The starting design is a helical minibinder of 92 residues, set against two surfaces of a bacterial methylated-DNA--protein-cysteine methyltransferase from the Terrabacteria group: a helix and a neighbouring loop. All structures and binding effects here are computed rather than measured, and may be mistaken.

Target sequence: MSIAYYDSPVGLLLIEERYGKIVRITNEDYRVHNDESNEVLDEAIKQLDEYFNGKRFEFDLPIEVNGTPYMLKVWNELLKIPYGETISYQELARRVGNEKGARSAGGACGKNNIIIVIPCHRVIGKNGKLTGYTGGLNIKAKLLDLEYKYISE

Starting design: MKEELFELLEKMEEAEDLEEFGEYARELFKLFREWRKENPNHHPIGFIRSILGEEGIEKALRMLDALQRKFPDEAEDFWEEAYEEFEEEEEQ

Predicted complex (target, then binder):
Amino acid sequence: MSIAYYDSPVGLLLIEERYGKIVRITNEDYRVHNDESNEVLDEAIKQLDEYFNGKRFEFDLPIEVNGTPYMLKVWNELLKIPYGETISYQELARRVGNEKGARSAGGACGKNNIIIVIPCHRVIGKNGKLTGYTGGLNIKAKLLDLEYKYISE
Amino acid sequence: MKEELFELLEKMEEAEDLEEFGEYARELFKLFREWRKENPNHHPIGFIRSILGEEGIEKALRMLDALQRKFPDEAEDFWEEAYEEFEEEEEQ
């Protein structure tokens, strides 16, 4: 496995690669590992930089996620939410075939280990509430603001 | 509306307890509700950006940070409850 860090507008991002695939993008307080470089990590950082500068609306990165069959369904539906759009947790639950499972869908969102690229920030509470985001409400607010700003331009 | 929204964000950041915070949050959501009549598919962050621009977003982020720092166990639930309570009052 290889690890790199990216100083982003939402904080320090750790990016982890294994066997040619991105397996983790998380917000961290400190650098703990030495920065590494490879083709996959460099491309991920390039695309993240483009995203934060409003020059990229979709990611094209090799990712690998591990979780229960239900989590995989949730994360796959998250990947379908377009840049600058949001859906409710209730709508996400409907899309994964469990209309009454908004809380369960929210739990799966919270276990997303590849933030931003798997866009869990694009799911909001009923009536526009900013709830349930890994890394805190501040990061979610920043990502939503960024997408609102550039999609409105 | 700009000065009022900016002052509310400032008062929310400076609030000393959740009851005071909630009072200002409900006023903010009242303004957001009026704005949503013209902008139905948007969220409170988009509202703040629309009215106050970059400076308003910076103020809102400081307010959210203060809320989470001051009231870490209650922050998310309280924000959600205040918003729902205000939505119910609008339906009258």

Residue numbers above 92 always belong to the target. Binder helices 3 and 4 lie against the target helix spanning L137 to K149, where binder R49 forms a salt bridge with D145. Binder helix 5 follows the target loop from N127 to G132. Each variant is compared with the reference, the best design so far.

## Variant 1

Problem: Q68, in binder helix 4, has no stable target contact. What does Q to N at position 68 do?

Solution: The modelled interface is essentially unchanged, so the reference stays. N68 grazes N138, and binder Y83 loses contact with G128. Shortening a peripheral amide seems to matter little.

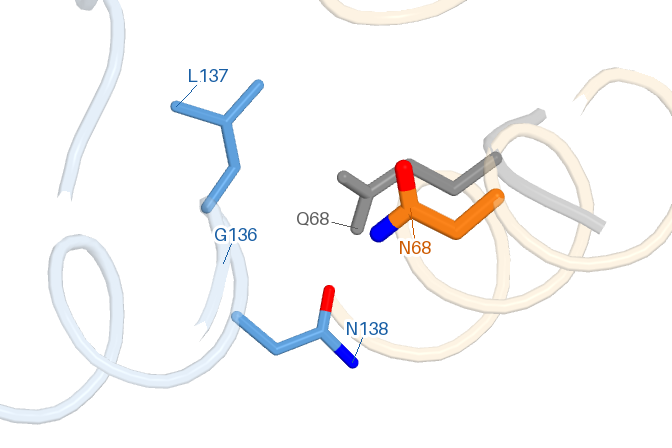
Q to N at position 68 near G136, L137 and N138, with the old side chain gray, the new one orange and target residues blue. Each close-up shows one of several predicted models, with close polar atoms joined by dashes; a bond that most other predictions lack is treated as absent in the text.

## Variant 2

Problem: Binder loop residue H43 rests on L144, while D65 in helix 4 brushes N138. What follows from H to K at position 43 with D to L at position 65?

Solution: The modelled interface deteriorates, and both mutations are dropped. No reliable pose emerges, and either could be responsible.

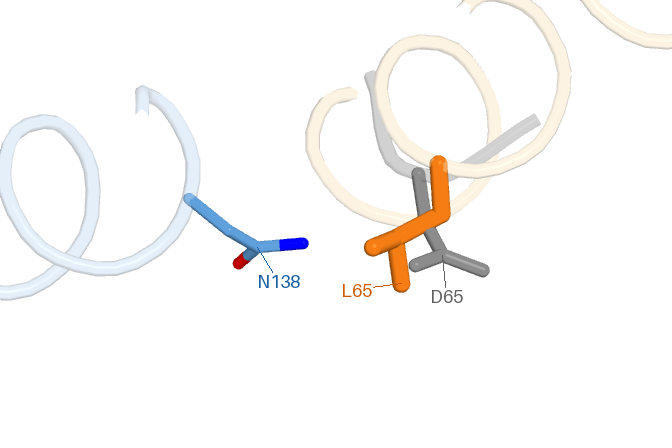
D to L at position 65, with target N138.

## Variant 3

Problem: L61 in helix 4 lies against K142 and makes a backbone hydrogen bond to N138. How does L to A at position 61 fare?

Solution: The mutation is rejected as the modelled interface deteriorates, leaving the pose uncertain. Alanine retains the backbone, so lost side-chain packing is the likelier cause.

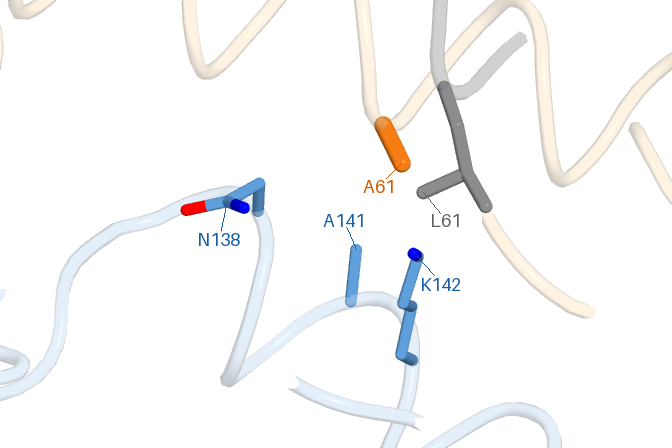
L to A at position 61, with target N138, A141 and K142.

## Variant 4

Problem: D65 only skims N138. What about D to E at position 65?

Solution: The modelled interface holds steady, and the reference stands. E65 also skims N138, while Y83 leaves G128. Either acid apparently fits this edge.

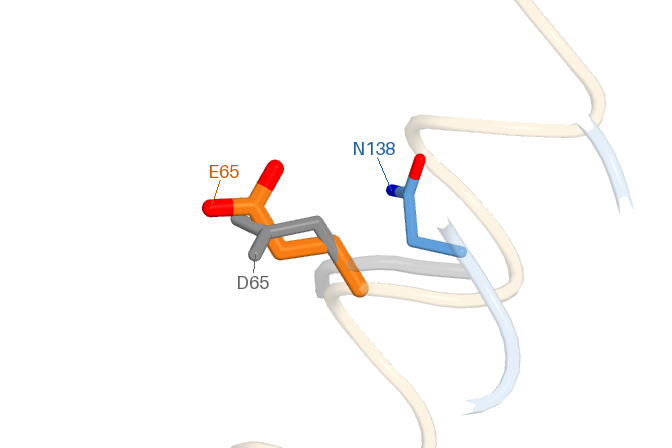
D to E at position 65, beside target N138.

## Variant 5

Problem: H43 contacts L144, and L61 contacts N138 and K142. What happens with H to L at position 43 and L to R at position 61?

Solution: The modelled interface deteriorates, so neither is kept. There is no dependable pose. Arginine near K142 may be repelled, but its effect is not isolated.

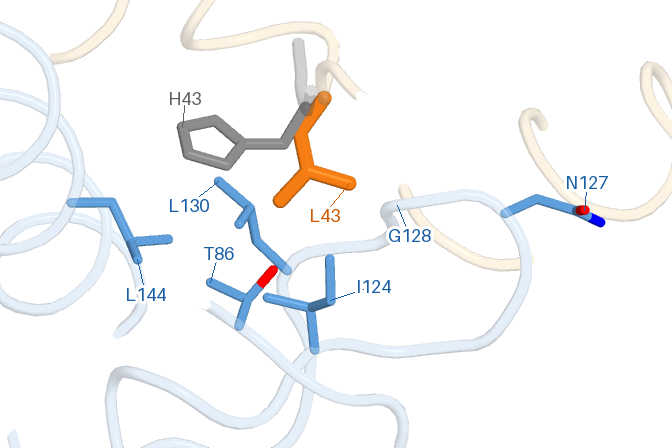
H to L at position 43, with target residues including G128, L130 and L144.

## Variant 6

Problem: R49 in helix 3 pairs with D145 and lies against Y148 and the like-charged K149. What is the effect of R to K at position 49?

Solution: The modelled interface deteriorates, and arginine stays. The lysine variant cannot be placed reliably. Charge alone seems insufficient: arginine's broad, flat tip may bond and pack in ways lysine cannot.

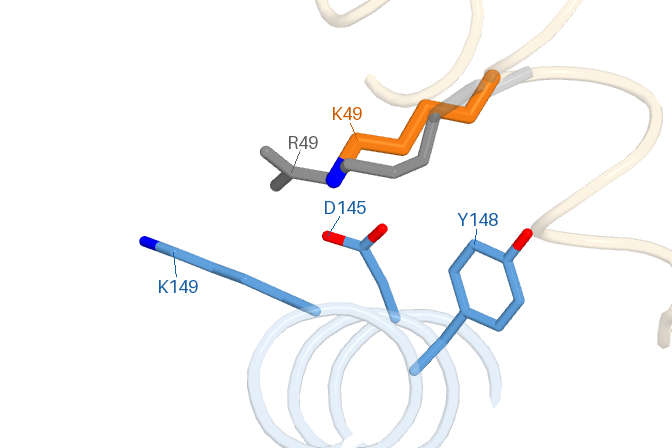
R to K at position 49, with target D145, Y148 and K149.

## Variant 7

Problem: E80 in helix 5 touches T131 and forms a salt bridge with K129. What does E to Y at position 80 bring?

Solution: The modelled interface is no better or worse, so the reference remains. The binder shifts, bringing Y80 against I124 and G125, and E84 against K126. I45 leaves L130, and Y83 leaves G128 and K129. Gains and losses plausibly cancel.

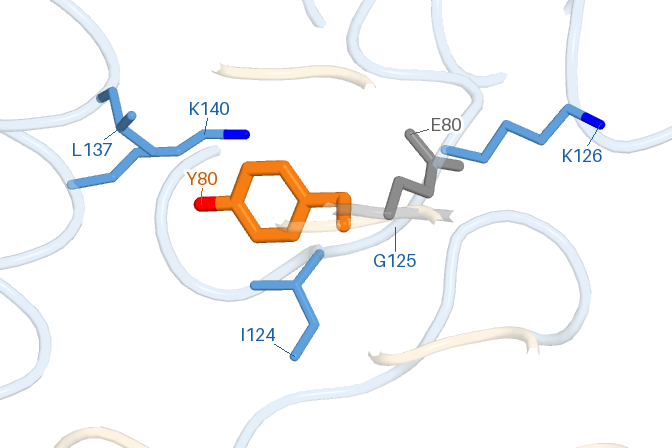
E to Y at position 80, with target residues including I124, G125 and K126.

## Variant 8

Problem: F32 in helix 2 grazes N127, E76 hydrogen-bonds to the G132 backbone, and E80 meets K129 and T131. What results from F to I at position 32, E to P at position 76 and E to V at position 80?

Solution: The modelled interface deteriorates, and all are discarded. No credible pose is found. Proline could disrupt helix 5, although no mutation is singled out.

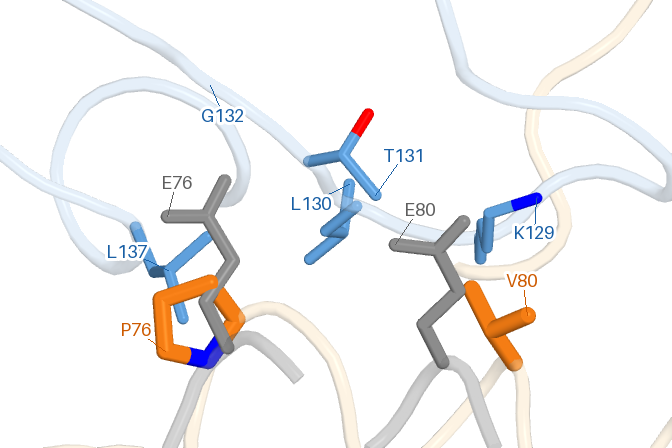
E to P at position 76 and E to V at position 80, with target K129 to G132 and L137.

## Variant 9

Problem: F6 in helix 1 has no lasting target contact, while loop residue H42 rests on Y148. How do F to R at position 6 and H to F at position 42 fare?

Solution: Both are set aside because the modelled interface deteriorates. With the pose unresolved, contacts offer no explanation.

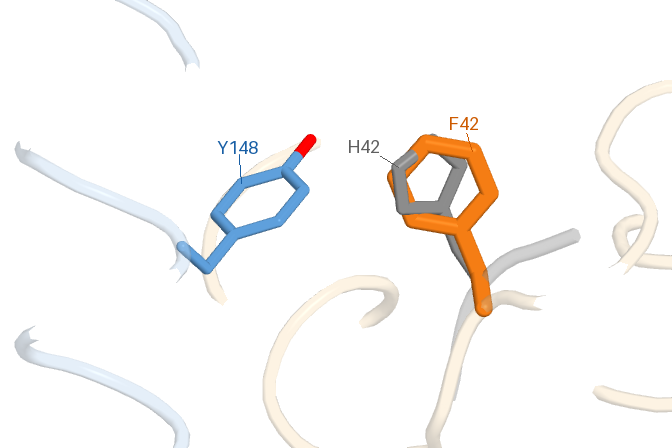
H to F at position 42, beside target Y148.

## Variant 10

Problem: I57 in helix 4 touches D145, Q68 has no stable contact, and Y83 covers N127 to K129, hydrogen-bonding to the N127 backbone. What follows from I to K at position 57, Q to F at position 68 and Y to L at position 83?

Solution: The modelled interface deteriorates, and the reference stays. The pose is uncertain. Lost packing or hydrogen bonding could contribute, but the mutations cannot be separated.

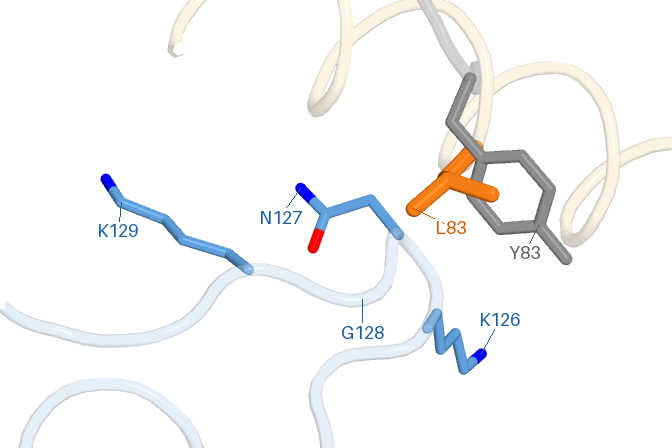
Y to L at position 83, with target K126 to K129.

## Variant 11

Problem: E87 in helix 5 rests against N127. What does E to D at position 87 do?

Solution: The modelled interface improves, making this the reference. D87 lightly touches K126, H43 gains Y148, and Y83 loses G128. These small changes do not clearly explain the gain.

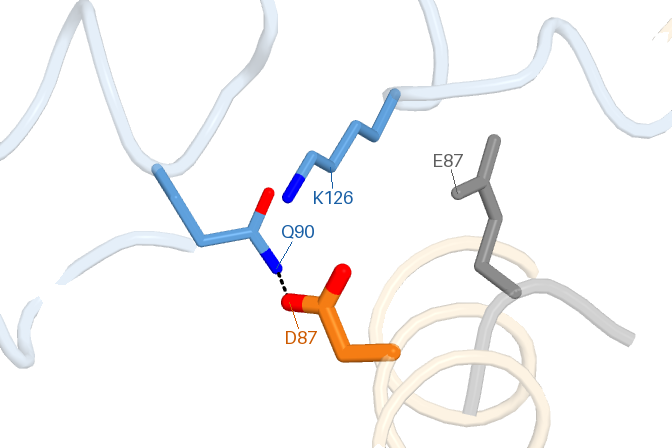
E to D at position 87, with target Q90 and K126.

## Variant 12

Problem: G46 in helix 3 scarcely reaches Y148. What about G to A at position 46?

Solution: Alanine joins the reference as the modelled interface improves. A46 sits against Y148, which H43 no longer touches. The methyl group probably fills a gap beside the ring and may steady the helix.

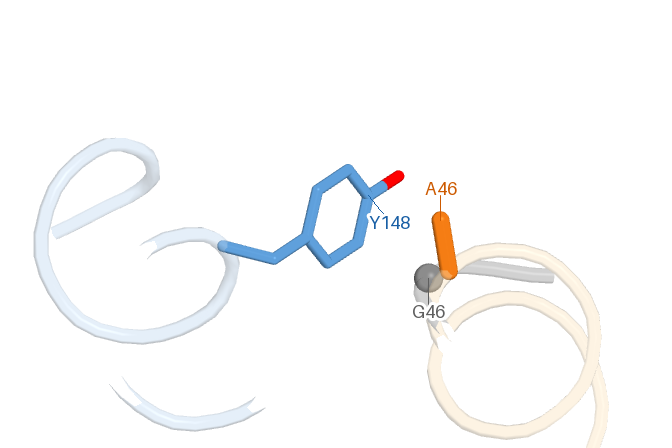
G to A at position 46, beside target Y148.

## Variant 13

Problem: In the current reference, E76 touches G132, Y83 has no stable contact, and D87 touches K126. What results from E to D at position 76, Y to F at position 83 and D to E at position 87?

Solution: The modelled interface stays level, and none is adopted. D76 grazes L137, F83 lies on G128 and K129, and E87 meets K126 and N127. Individual effects may offset each other.

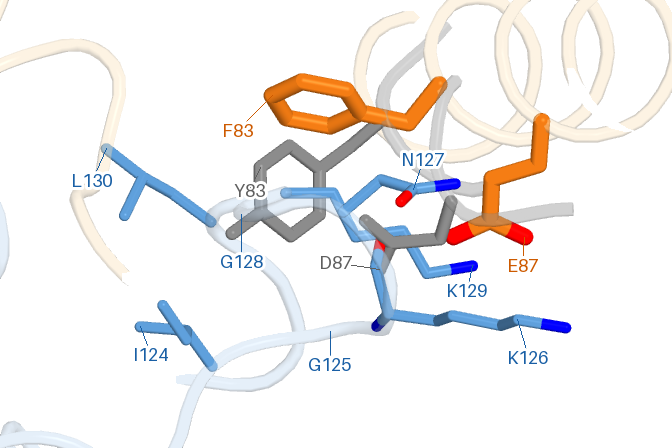
Y to F at position 83 and D to E at position 87, with target I124 to L130.

## Variant 14

Problem: R49 still pairs with D145 and lies along Y148 and K149. How does R to H at position 49 fare?

Solution: The modelled interface deteriorates sharply, so arginine remains. No trustworthy pose emerges. Shorter and mostly neutral, histidine probably cannot reproduce arginine's salt bridge or packing.

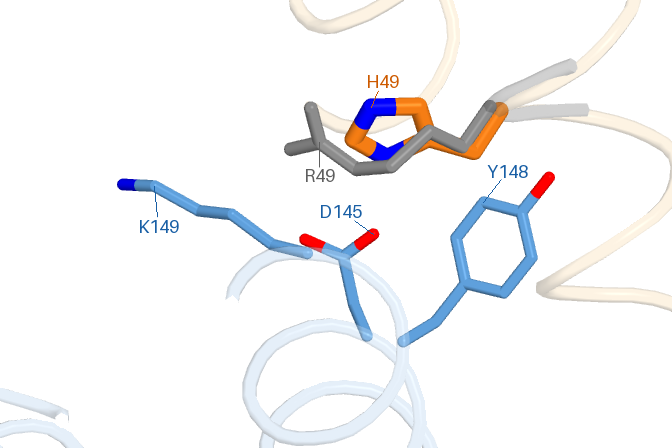
R to H at position 49, with target D145, Y148 and K149.

## Variant 15

Problem: Neither P44 in helix 3 nor Y83 now holds a stable target contact. What happens with P to L at position 44 and Y to E at position 83?

Solution: The modelled interface improves greatly, giving a new reference. L44 forms a backbone-to-backbone hydrogen bond with G128. E83 lies against K129 and L130 and hydrogen-bonds to the backbone of L130 and T131. H43 gains G128, E80 gains T131, and D87 hydrogen-bonds to N127.

Leucine has the backbone NH that proline lacks, and a carboxylate can accept bonds from the loop's NH groups. Both may help secure the loop, though neither is tested alone.

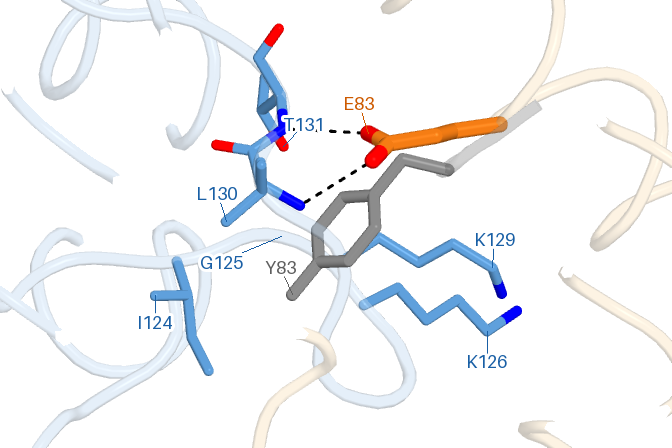
Y to E at position 83, with target residues including K129, L130 and T131.

## Variant 16

Problem: F32 now rests on G128, E54 in helix 4 grazes K149, and E84 grazes R103. What follows from F to H at position 32, E to P at position 54 and E to Q at position 84?

Solution: The modelled interface improves, and all enter the reference. H32 still meets G128, while P54 and Q84 make no stable contact. H42 hydrogen-bonds to Y148, and R49 is no longer close to K149. The benefit may be indirect and cannot be assigned to one mutation.

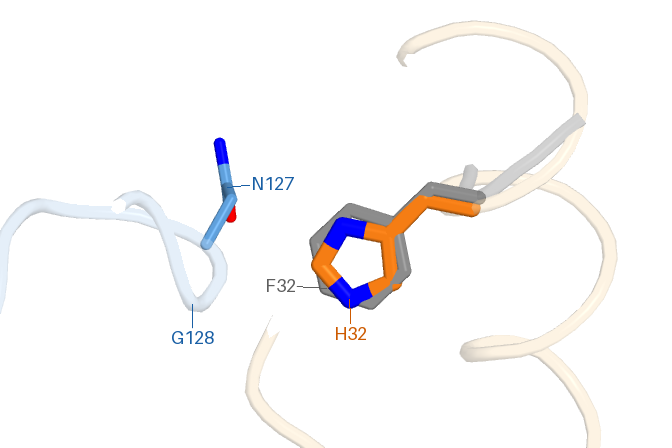
F to H at position 32, with target N127 and G128.

## Variant 17

Problem: E80 lies against T131. What does E to R at position 80 do?

Solution: The modelled interface hardly changes, so glutamate stays. R80 also touches T131, and R49 again approaches K149. This contact seems indifferent to charge.

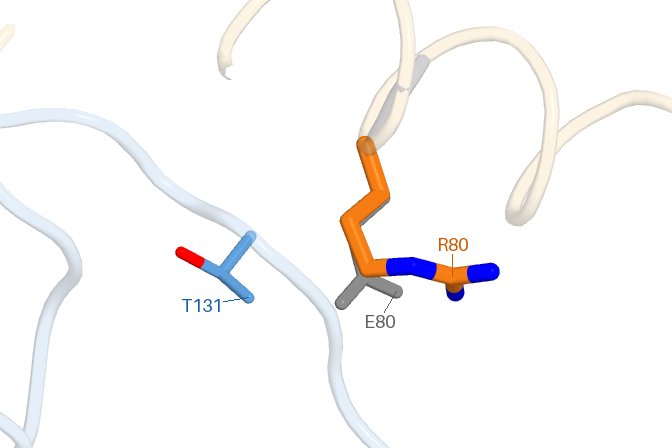
E to R at position 80, beside target T131.

## Variant 18

Problem: S50 in helix 3 hydrogen-bonds to Y148. What is the effect of S to R at position 50?

Solution: The reference stands, with the modelled interface about the same. R50 only brushes Y148, H42 loses its bond to that residue, and R49 nears K149. Those hydrogen bonds appear dispensable.

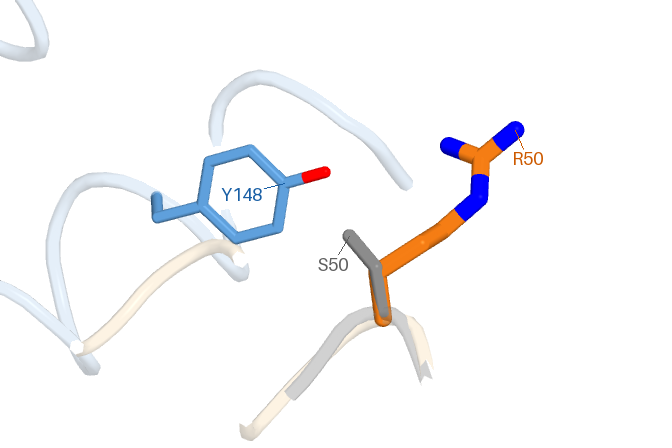
S to R at position 50, beside target Y148.

## What the target wants

Variant 16 is the best overall, with a confidently predicted interface far better than the starting one. It carries the new binder residues H32, L44, A46, P54, E83, Q84 and D87.

Final design: MKEELFELLEKMEEAEDLEEFGEYARELFKLHREWRKENPNHHLIAFIRSILGPEGIEKALRMLDALQRKFPDEAEDFWEEAEQEFDEEEEQ

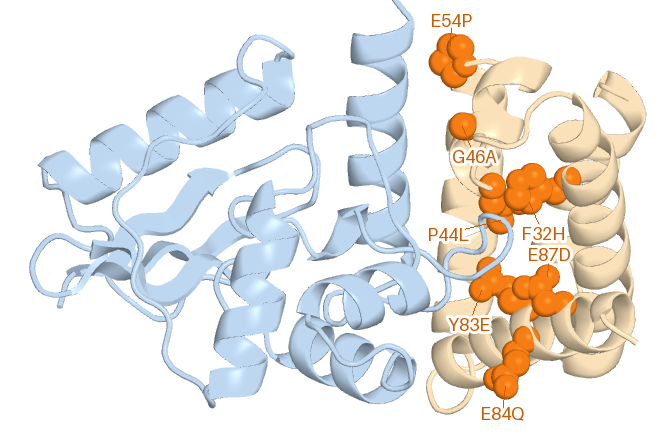
The final complex, with the target pale blue, the binder pale orange and side chains that differ from the start as orange spheres.

Along the target helix, the predictions favor arginine at binder position 49 to pair with D145, leucine at 61 against N138 and K142, and a small alanine at 46 against Y148. Binder I45, L64 and W79 supply nonpolar packing around L130, L137, A141 and L144, though they are never varied.

At the target loop, the predictions favor backbone hydrogen bonding, from a free NH at position 44 and glutamate at 83, introduced together. Aspartate at 87 suits N127 and K129. Positions 50, 65, 68 and 80 tolerate some substitution.

The predictions argue against lysine or histidine at 49 and against trimming L61 to alanine. Replacing H42, H43 or I57, or putting proline at 76, also warrants caution, although those setbacks all involve several mutations at once.